The target was a DUF3347 domain-containing protein from Bacteroidota, and the binder was a nanobody. The site posed a mixed chemical problem. Its center was greasy, with methionine and phenylalanine side chains exposed on loops, but a polar asparagine sat beside them, and lysines and glutamates ringed the patch. A binder had to cover the greasy part, satisfy the asparagine and place its charges with care. Structures and outcomes alike were computed: a structure prediction model's view of the interface, not a laboratory assay, decided how each variant fared, and real binding remains unknown.

Numbering runs sequentially along each chain, so the nanobody positions do not follow an antibody scheme.

Target sequence: MKTIILIAVASISILACNSDDKQSQETSVTGTDTSQTEAQASPGVNSINPIKEVVSSYLNLKNALANDDGKAAALAGSAVQKAIANADTASFSADQKKMFAEVNEDAIEHAEHIAANATNIEHQREHFETLSKDLYDMVKAFGTSQTLYQTHCPMYNKNKGANWLSETKEVKNPYFGSKMLTCGEVKEQIN

Starting nanobody: QVQLQESGGGLVQAGGSLRLSCATSTHLFRLDFVAWFRQAPGKEREFVAVLSIIGGRADYANSVKNRFTISRDNAKNTVYLQMNSLKPEDTAVYYCAAKELSSDPFYSGGDVNWGQGTQVTVSS

A model of the two together, with the target as the first chain:
Amino acid sequence: MKTIILIAVASISILACNSDDKQSQETSVTGTDTSQTEAQASPGVNSINPIKEVVSSYLNLKNALANDDGKAAALAGSAVQKAIANADTASFSADQKKMFAEVNEDAIEHAEHIAANATNIEHQREHFETLSKDLYDMVKAFGTSQTLYQTHCPMYNKNKGANWLSETKEVKNPYFGSKMLTCGEVKEQIN
Amino acid sequence: QVQLQESGGGLVQAGGSLRLSCATSTHLFRLDFVAWFRQAPGKEREFVAVLSIIGGRADYANSVKNRFTISRDNAKNTVYLQMNSLKPEDTAVYYCAAKELSSDPFYSGGDVNWGQGTQVTVSS
Repeated sequence: MKTIILIAVASISILACNSDDKQSQETSVTGTDTSQTEAQASPGVNSINPIKEVVSSYLNLKNALANDDGKAAALAGSAVQKAIANADTASFSADQKKMFAEVNEDAIEHAEHIAANATNIEHQREHFETLSKDLYDMVKAFGTSQTLYQTHCPMYNKNKGANWLSETKEVKNPYFGSKMLTCGEVKEQIN
Repeated sequence: QVQLQESGGGLVQAGGSLRLSCATSTHLFRLDFVAWFRQAPGKEREFVAVLSIIGGRADYANSVKNRFTISRDNAKNTVYLQMNSLKPEDTAVYYCAAKELSSDPFYSGGDVNWGQGTQVTVSS
């Protein structure tokens, strides 16, 4: 049974040489995150974008994980769960209803696990990976009121890689946090 | 704790080539991955390349694809970064990083170790 370990493609975390930049913990920069730019640029769209709160709470979650803050991540996970559950589906097109039905329960389940695991950030990050896939699908189906960046780190999940959405091009990796904060590259800009 | 020592940096003219070495204190098959990062003055450290040891898969930053190649020599416990068609923009301190394989096949956490870095300077 232990020989299976040799097959594990686990790519994980760097916390070497303290090259992780404590300045990358500039959490003071993120307090007003995305609302400054895109939300102000599209005020009418904001009032009818059914996943705006899902995206906003997801970005808070992403930033908490990038800062190695499992307690903040758990709070943000609860907010994501609530935002998905409270999404107003009355205005959805048929295609949007179908896509949402396919992903909403999965996304809620992962957000619940993140909320329930404030003291186990590695477990939160495992759920965050799948939640990020669900979020990407939602953003592609519903659009976004702000520019988002699909970012990829090739080393997470046994070197299978993992994606996340970010409000900035700056790479602040939520899977590794300070261990490998700059692991990633923007692969797609979503307007 | 795996120890890493970079070597092979130096001064090279634009268009030239250089090969960096990352010697590890343990057999490569005990490692999950070995990666290269670089940090230019006044910039954040950025990903360059990674080699997944067990699977042999290599991945590269877009800025270095088709110019840089990561490879290994298991007998020497060394991972290499071959850098061709060098540009002044490649000037940086280059660091290798590695993570040991976990005994738990499902555990993705754990420490990553970094080398001290080697300076690469590309003159125009």

On the target, the greasy center was Met155, Phe176 and Met180, the asparagine was Asn159, and the nearby charges included Lys158, Lys179, Glu122 and Glu126. In the starting design, Phe33, Phe37, Phe47 and Val50 covered the methionines, while Asp32, Ser52 and Arg57 hydrogen-bonded to Asn159. This design was the first parent. Each variant below was compared with the parent of its moment.

## Asp32Tyr + Arg57Phe

Taken together, these substitutions were predicted to make the nanobody bind far less tightly than the parent, which stayed in place. Asp32, in CDR1, had hydrogen-bonded to the target's Asn159, and Arg57, in CDR2, to that residue's backbone. Both polar side chains became large aromatic ones, and the model no longer settled on a reliable arrangement. Losing two polar partners for Asn159 probably hurt, though this pair could not show how much each change contributed.

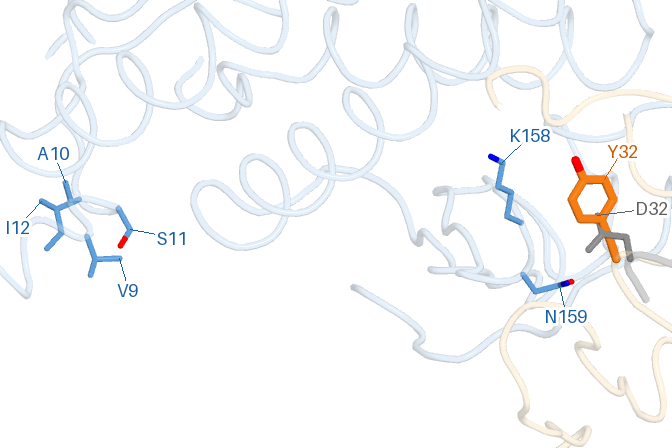
Asp32Tyr in close-up, with the old side chain in gray, the new one in orange and target residues, including Lys158 and Asn159, in blue. These views use one predicted model apiece and draw its polar contacts as dashes; the text counts only contacts that most of the models share.

## Asn113Met

The predicted effect of Asn113Met on binding was neutral, and the parent was kept. Asn113 lies near the end of CDR3 and had no lasting contact with the target; neither did the methionine. The modelled pose shifted, and the binder's Trp114 gained a side-chain hydrogen bond to the backbone of Lys179. That gain brought no predicted benefit overall. A greasy side chain probably adds little where it has no target surface to cover.

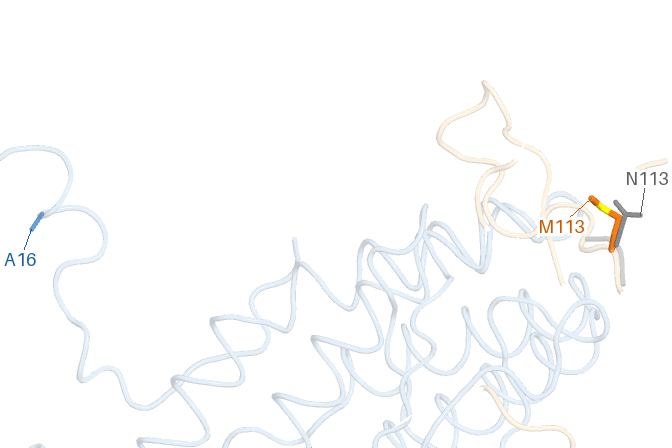
Asn113Met in close-up, with the target's Ala16 drawn.

## Val112Phe

Evaluated Val112Phe. This binder was expected to bind more weakly than the parent, which was retained. Val112, in CDR3, made no steady contact in the parent, and with phenylalanine there the model gave no dependable pose to read. The extra bulk may have been hard to fit at this position, but no contacts were available to confirm it.

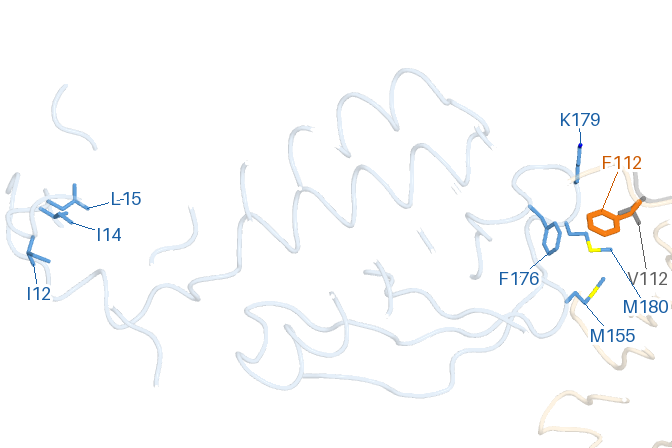
Val112Phe in close-up, with target residues including Met155, Phe176, Lys179 and Met180.

## Ser108Pro

Taken alone, the Ser108Pro variant was predicted to bind less tightly than the parent, so the parent stood. Ser108, in CDR3, had only grazed the target's Tyr156. Proline is rigid and cannot donate a backbone hydrogen bond, so it may have disturbed the loop's shape. The variant's placement was too uncertain to test that idea.

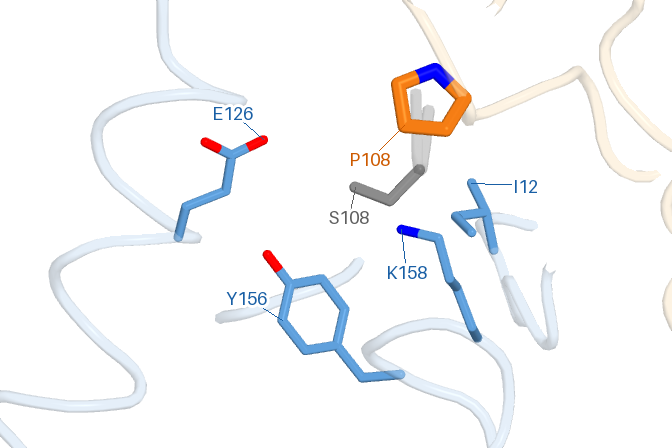
Ser108Pro in close-up, laid onto the earlier design's pose, with Glu126, Tyr156 and Lys158 among the target residues.

## Asp32Tyr

The predicted effect of Asp32Tyr on binding was strongly negative, and the parent did not change. Here the CDR1 substitution was made without the one at Arg57. The tyrosine replaced a small, charged partner of Asn159 with a bulky aromatic ring, and again no trustworthy pose emerged. This substitution was therefore enough by itself to produce a large predicted loss; what Arg57Phe added to the earlier pair remained unknown.

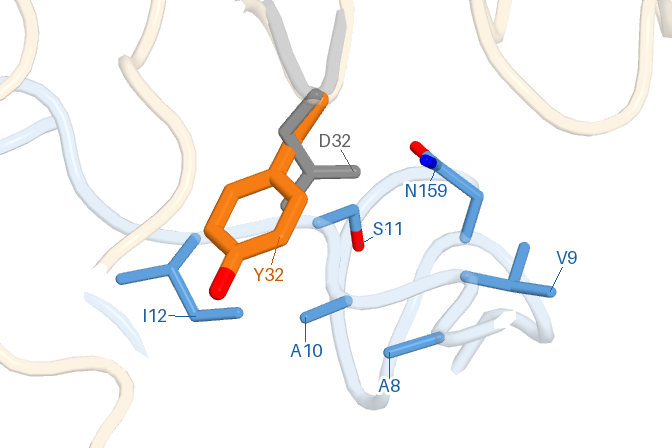
Asp32Tyr in close-up, laid onto the earlier design's pose, with Asn159 among the target residues.

## Asp104Asn

Evaluated Asp104Asn. This binder was modelled as binding more weakly than the parent, which was kept. Asp104 sits in CDR3 and had no steady target contact. Asparagine is similar in size but lacks the negative charge, so the charge may have mattered, perhaps to the loop itself. The contacts did not explain the result, because the variant's pose was unreliable.

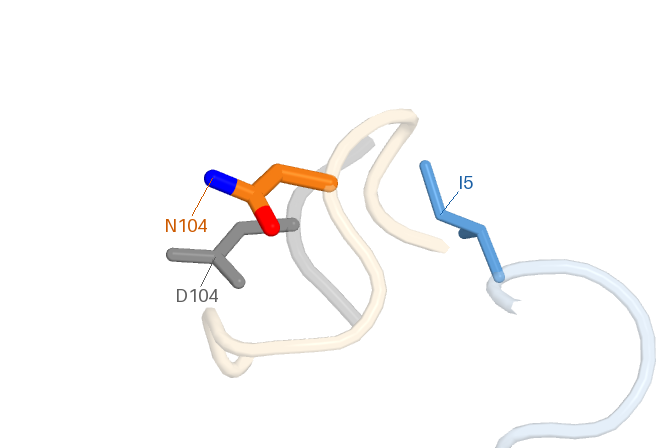
Asp104Asn in close-up, laid onto the earlier design's pose, with the target's Ile5 drawn.

## Ser52Asp

Taken alone, the Ser52Asp variant was predicted to bind more tightly than the parent, and it became the new parent. Position 52, in CDR2, faced Asn159. Serine had hydrogen-bonded to that residue and lain against it, and aspartate did both as well. Elsewhere, Val112 came to rest on Phe176, while Trp114 covered Met180 and hydrogen-bonded to the backbone of Lys179. Aspartate, being charged, may have been the stronger polar partner for Asn159, with the CDR3 gains helping.

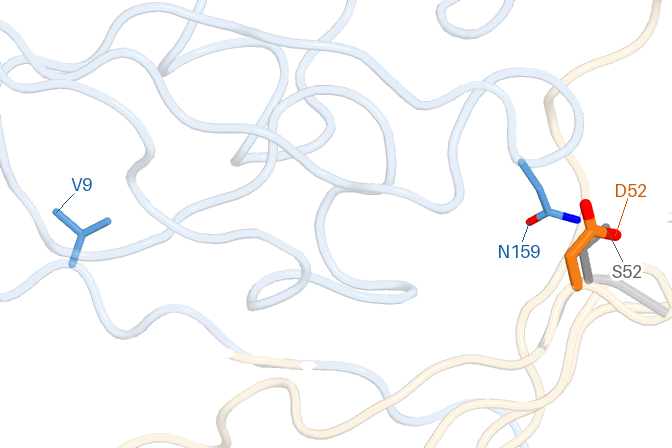
Ser52Asp in close-up, with the target's Val9 and Asn159.

## Ile53Leu

The predicted effect of Ile53Leu on binding was negative, so the Asp52 parent carried on. Residue 53, in CDR2, had no steady target contact as isoleucine or as leucine. The one recorded loss was remote: Tyr107 in CDR3 no longer lay against Glu122. The two side chains are equally greasy and differ mainly in shape, so the contacts offered little explanation.

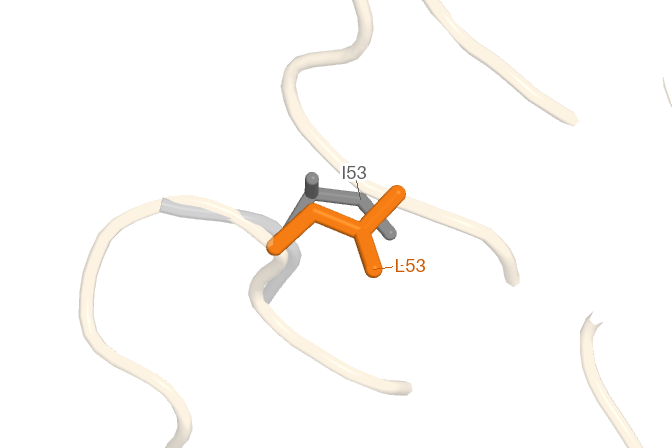
Ile53Leu in close-up, where no target residue lies close enough to be drawn.

## Ser108Asp

Evaluated Ser108Asp. This binder was expected to bind more strongly than the parent, and it replaced it. Ser108, in CDR3, had rested on Tyr156; the aspartate gave up that contact and made no steady one of its own. The contact list therefore did not account for the gain. A negative charge near Lys158 may have been favorable at longer range, but that is only an inference.

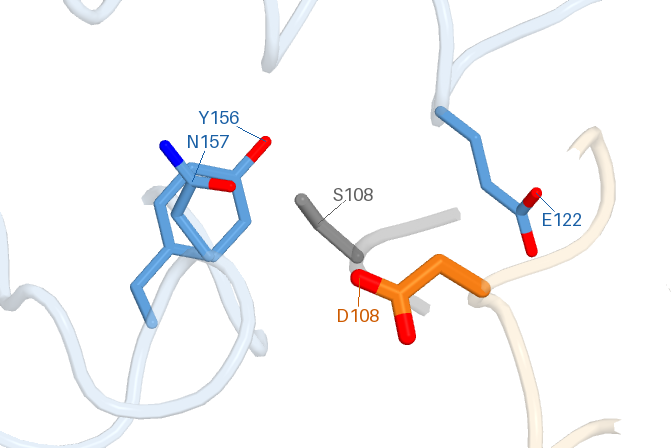
Ser108Asp in close-up, with the target's Glu122, Tyr156 and Asn157.

## Val112Leu

Taken alone, the Val112Leu variant was predicted to bind far less tightly than the parent, which remained. By this stage Val112 in CDR3 was covering Lys179 and Met180. Leucine is just as greasy but larger, and the model could not place the variant with confidence. A tight fit around the valine would be consistent with this, and with the loss predicted earlier for phenylalanine.

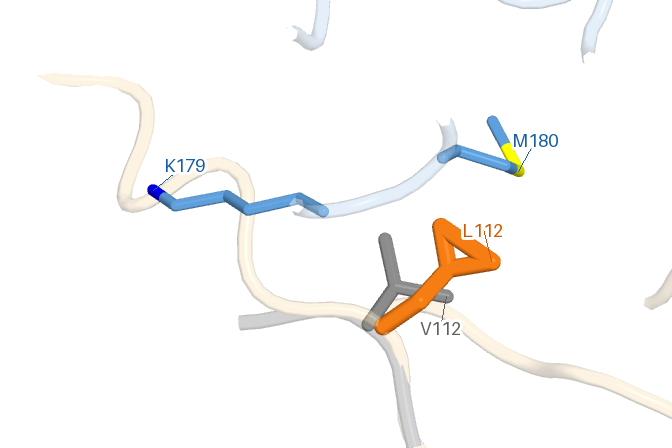
Val112Leu in close-up, laid onto the earlier design's pose, with the target's Lys179 and Met180.

## Phe33Leu

The predicted effect of Phe33Leu on binding was strongly negative, and the parent was unchanged. Phe33, in CDR1, had lain across Met155, Asn159 and Met180; leucine kept only Met155. Lys99 gained contact with Phe176, but two backbone hydrogen bonds disappeared, from Asp32 to Asn159 and from Gly110 to Lys179. Those lost polar links probably cost more than the new greasy contact returned.

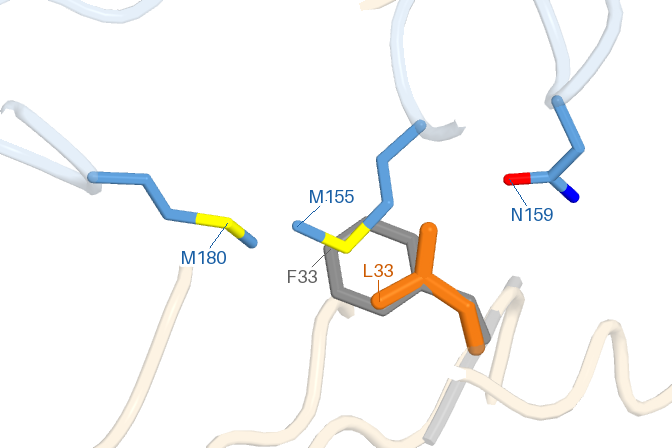
Phe33Leu in close-up, with the target's Met155, Asn159 and Met180.

## Asp32Ser

Evaluated Asp32Ser. This binder was modelled as binding more strongly than the parent, and it was carried forward. Serine in CDR1 kept both hydrogen bonds to Asn159 that aspartate had made, one of them through its backbone. In CDR3, Asp104 gained a backbone hydrogen bond to Lys158, and Asp108 settled against the same lysine. Asp52 also faced Asn159, so removing a second negative charge there may have eased repulsion while keeping a small polar group.

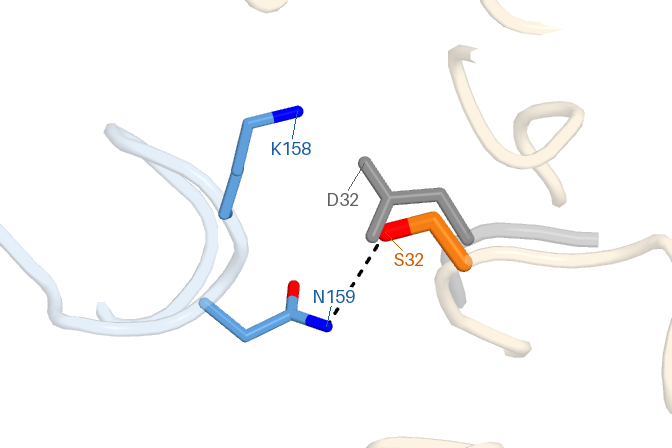
Asp32Ser in close-up, with the target's Lys158 and Asn159.

## Tyr107Arg

Taken alone, the Tyr107Arg variant was predicted to bind less tightly than the parent, so the parent was kept. Tyr107, in CDR3, had lightly touched Glu126 and Lys158; arginine lightly touched Glu122 and Lys158. Asp108 also gained a side-chain hydrogen bond to the backbone of Asn157. Arginine could attract the glutamates, but its positive charge beside Lys158 was probably unfavorable.

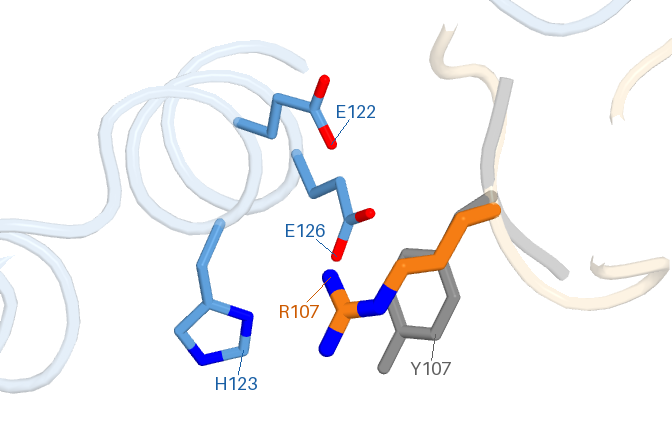
Tyr107Arg in close-up, with the target's Glu122, His123 and Glu126.

## Phe33Ala + Ile53Leu

The predicted effect of Phe33Ala + Ile53Leu on binding was strongly positive, and the double variant became the parent. In CDR1, Phe33 had covered Met155, Asn159 and Met180, while alanine only grazed the first two. Leu53, in CDR2, still had no steady contact. Ser32 lost its side-chain hydrogen bond to Asn159, and Phe37 and Phe47 left Met155. In exchange, Lys99 in CDR3 hydrogen-bonded to Asn159 and to the backbone of Met155, and covered Phe176. The smaller alanine may have made room for that lysine, but the pair was not separated, so neither substitution can take the credit.

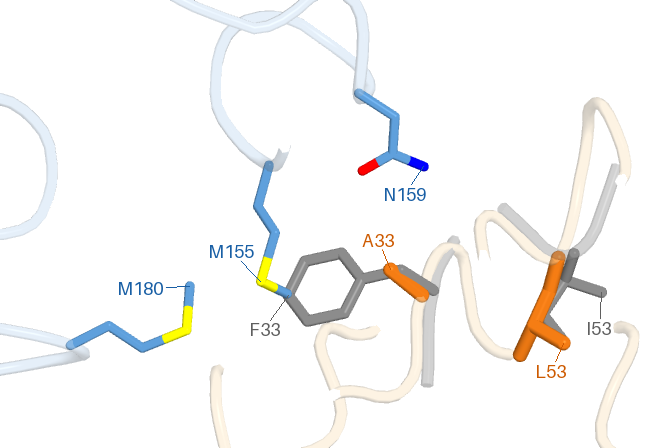
Phe33Ala + Ile53Leu in close-up, with the target's Met155, Asn159 and Met180.

## Val112Phe on the newer parent

Evaluated Val112Phe again, now on the Ala33 and Leu53 background. This binder was expected to bind more weakly than the parent, which stayed. The phenylalanine touched more of the target than valine had, adding Met155 and Phe176 to Lys179 and Met180. Yet Lys99 lost Phe176, and Trp114 lost its hydrogen bond to the backbone of Lys179. New hydrogen bonds from Tyr107 and Asp108 did not make up for this. The larger ring probably crowded its neighbors.

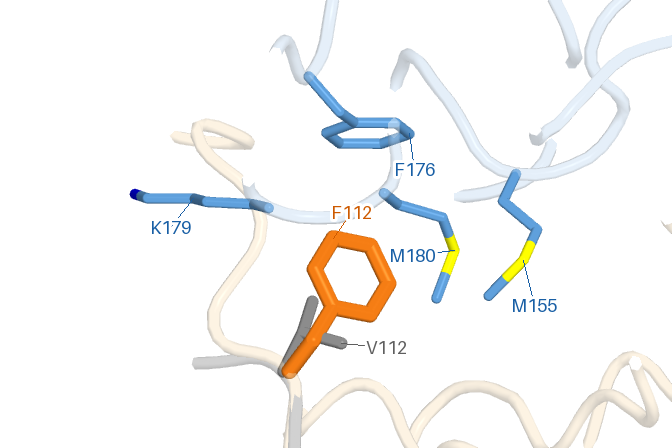
Val112Phe in close-up, with the old binder laid onto the new pose and the target's Met155, Phe176, Lys179 and Met180.

## Val50His

Taken alone, the Val50His variant was predicted to bind about as tightly as the parent, and it was not carried forward. Val50, in CDR2, lay against Pro154 and Met155. Histidine kept both contacts and added Asn159, while Arg57 gained a side-chain hydrogen bond to the backbone of Pro154. Histidine's added polarity may have offset these gains beside such a greasy surface.

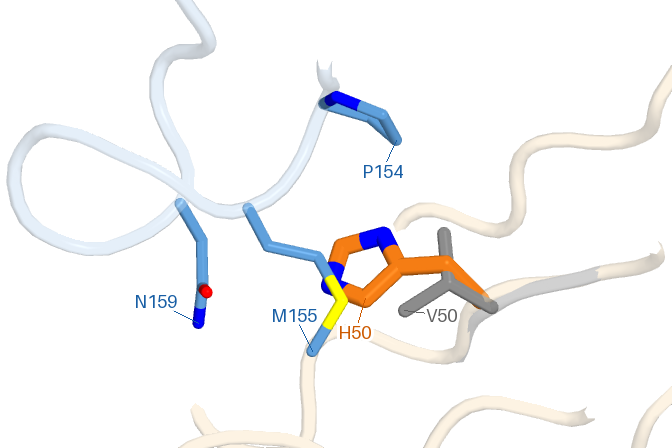
Val50His in close-up, with the target's Pro154, Met155 and Asn159.

## The best design and what this target wants

The overall best was the Phe33Ala + Ile53Leu variant, which also carried Asp32Ser, Ser52Asp and Ser108Asp. It was predicted to bind far more tightly than the starting nanobody.

Final nanobody: QVQLQESGGGLVQAGGSLRLSCATSTHLFRLSAVAWFRQAPGKEREFVAVLDLIGGRADYANSVKNRFTISRDNAKNTVYLQMNSLKPEDTAVYYCAAKELSSDPFYDGGDVNWGQGTQVTVSS

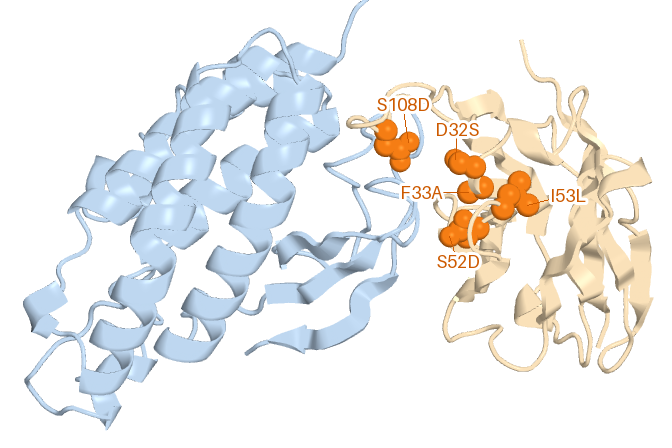
The whole final complex, with the target in pale blue, the nanobody in pale orange and the side chains that differ from the start as orange spheres.

The predictions favored a binder that met Asn159 with small polar groups. Serine suited position 32 and aspartate position 52, while tyrosine at 32 was strongly disfavored.

They favored valine at 112, against Lys179 and Met180; leucine and phenylalanine both fared worse. Val50 covered Pro154 and Met155, and histidine there was about equal. In the final model, Phe37, Phe47 and Trp114 completed the greasy cover, and Lys99 reached Met155, Asn159 and Phe176.

Around Lys158, aspartate was favored at 108 over serine, and proline was not. Keeping aspartate at 104 and tyrosine at 107 also looked better than the asparagine and arginine tried there.

Positions 33 and 53 call for caution. Leucine at 33 was strongly disfavored, and leucine at 53 was disfavored alone on an earlier parent, yet alanine at 33 with leucine at 53 gave a large predicted gain. That pair is best kept together until each half has been tested separately.

The broader lesson was that more contact did not guarantee a better prediction. What this site seemed to want was small polar groups at Asn159, a compact greasy side chain at 112, negative charge near Lys158, and no added bulk where the fit was already close.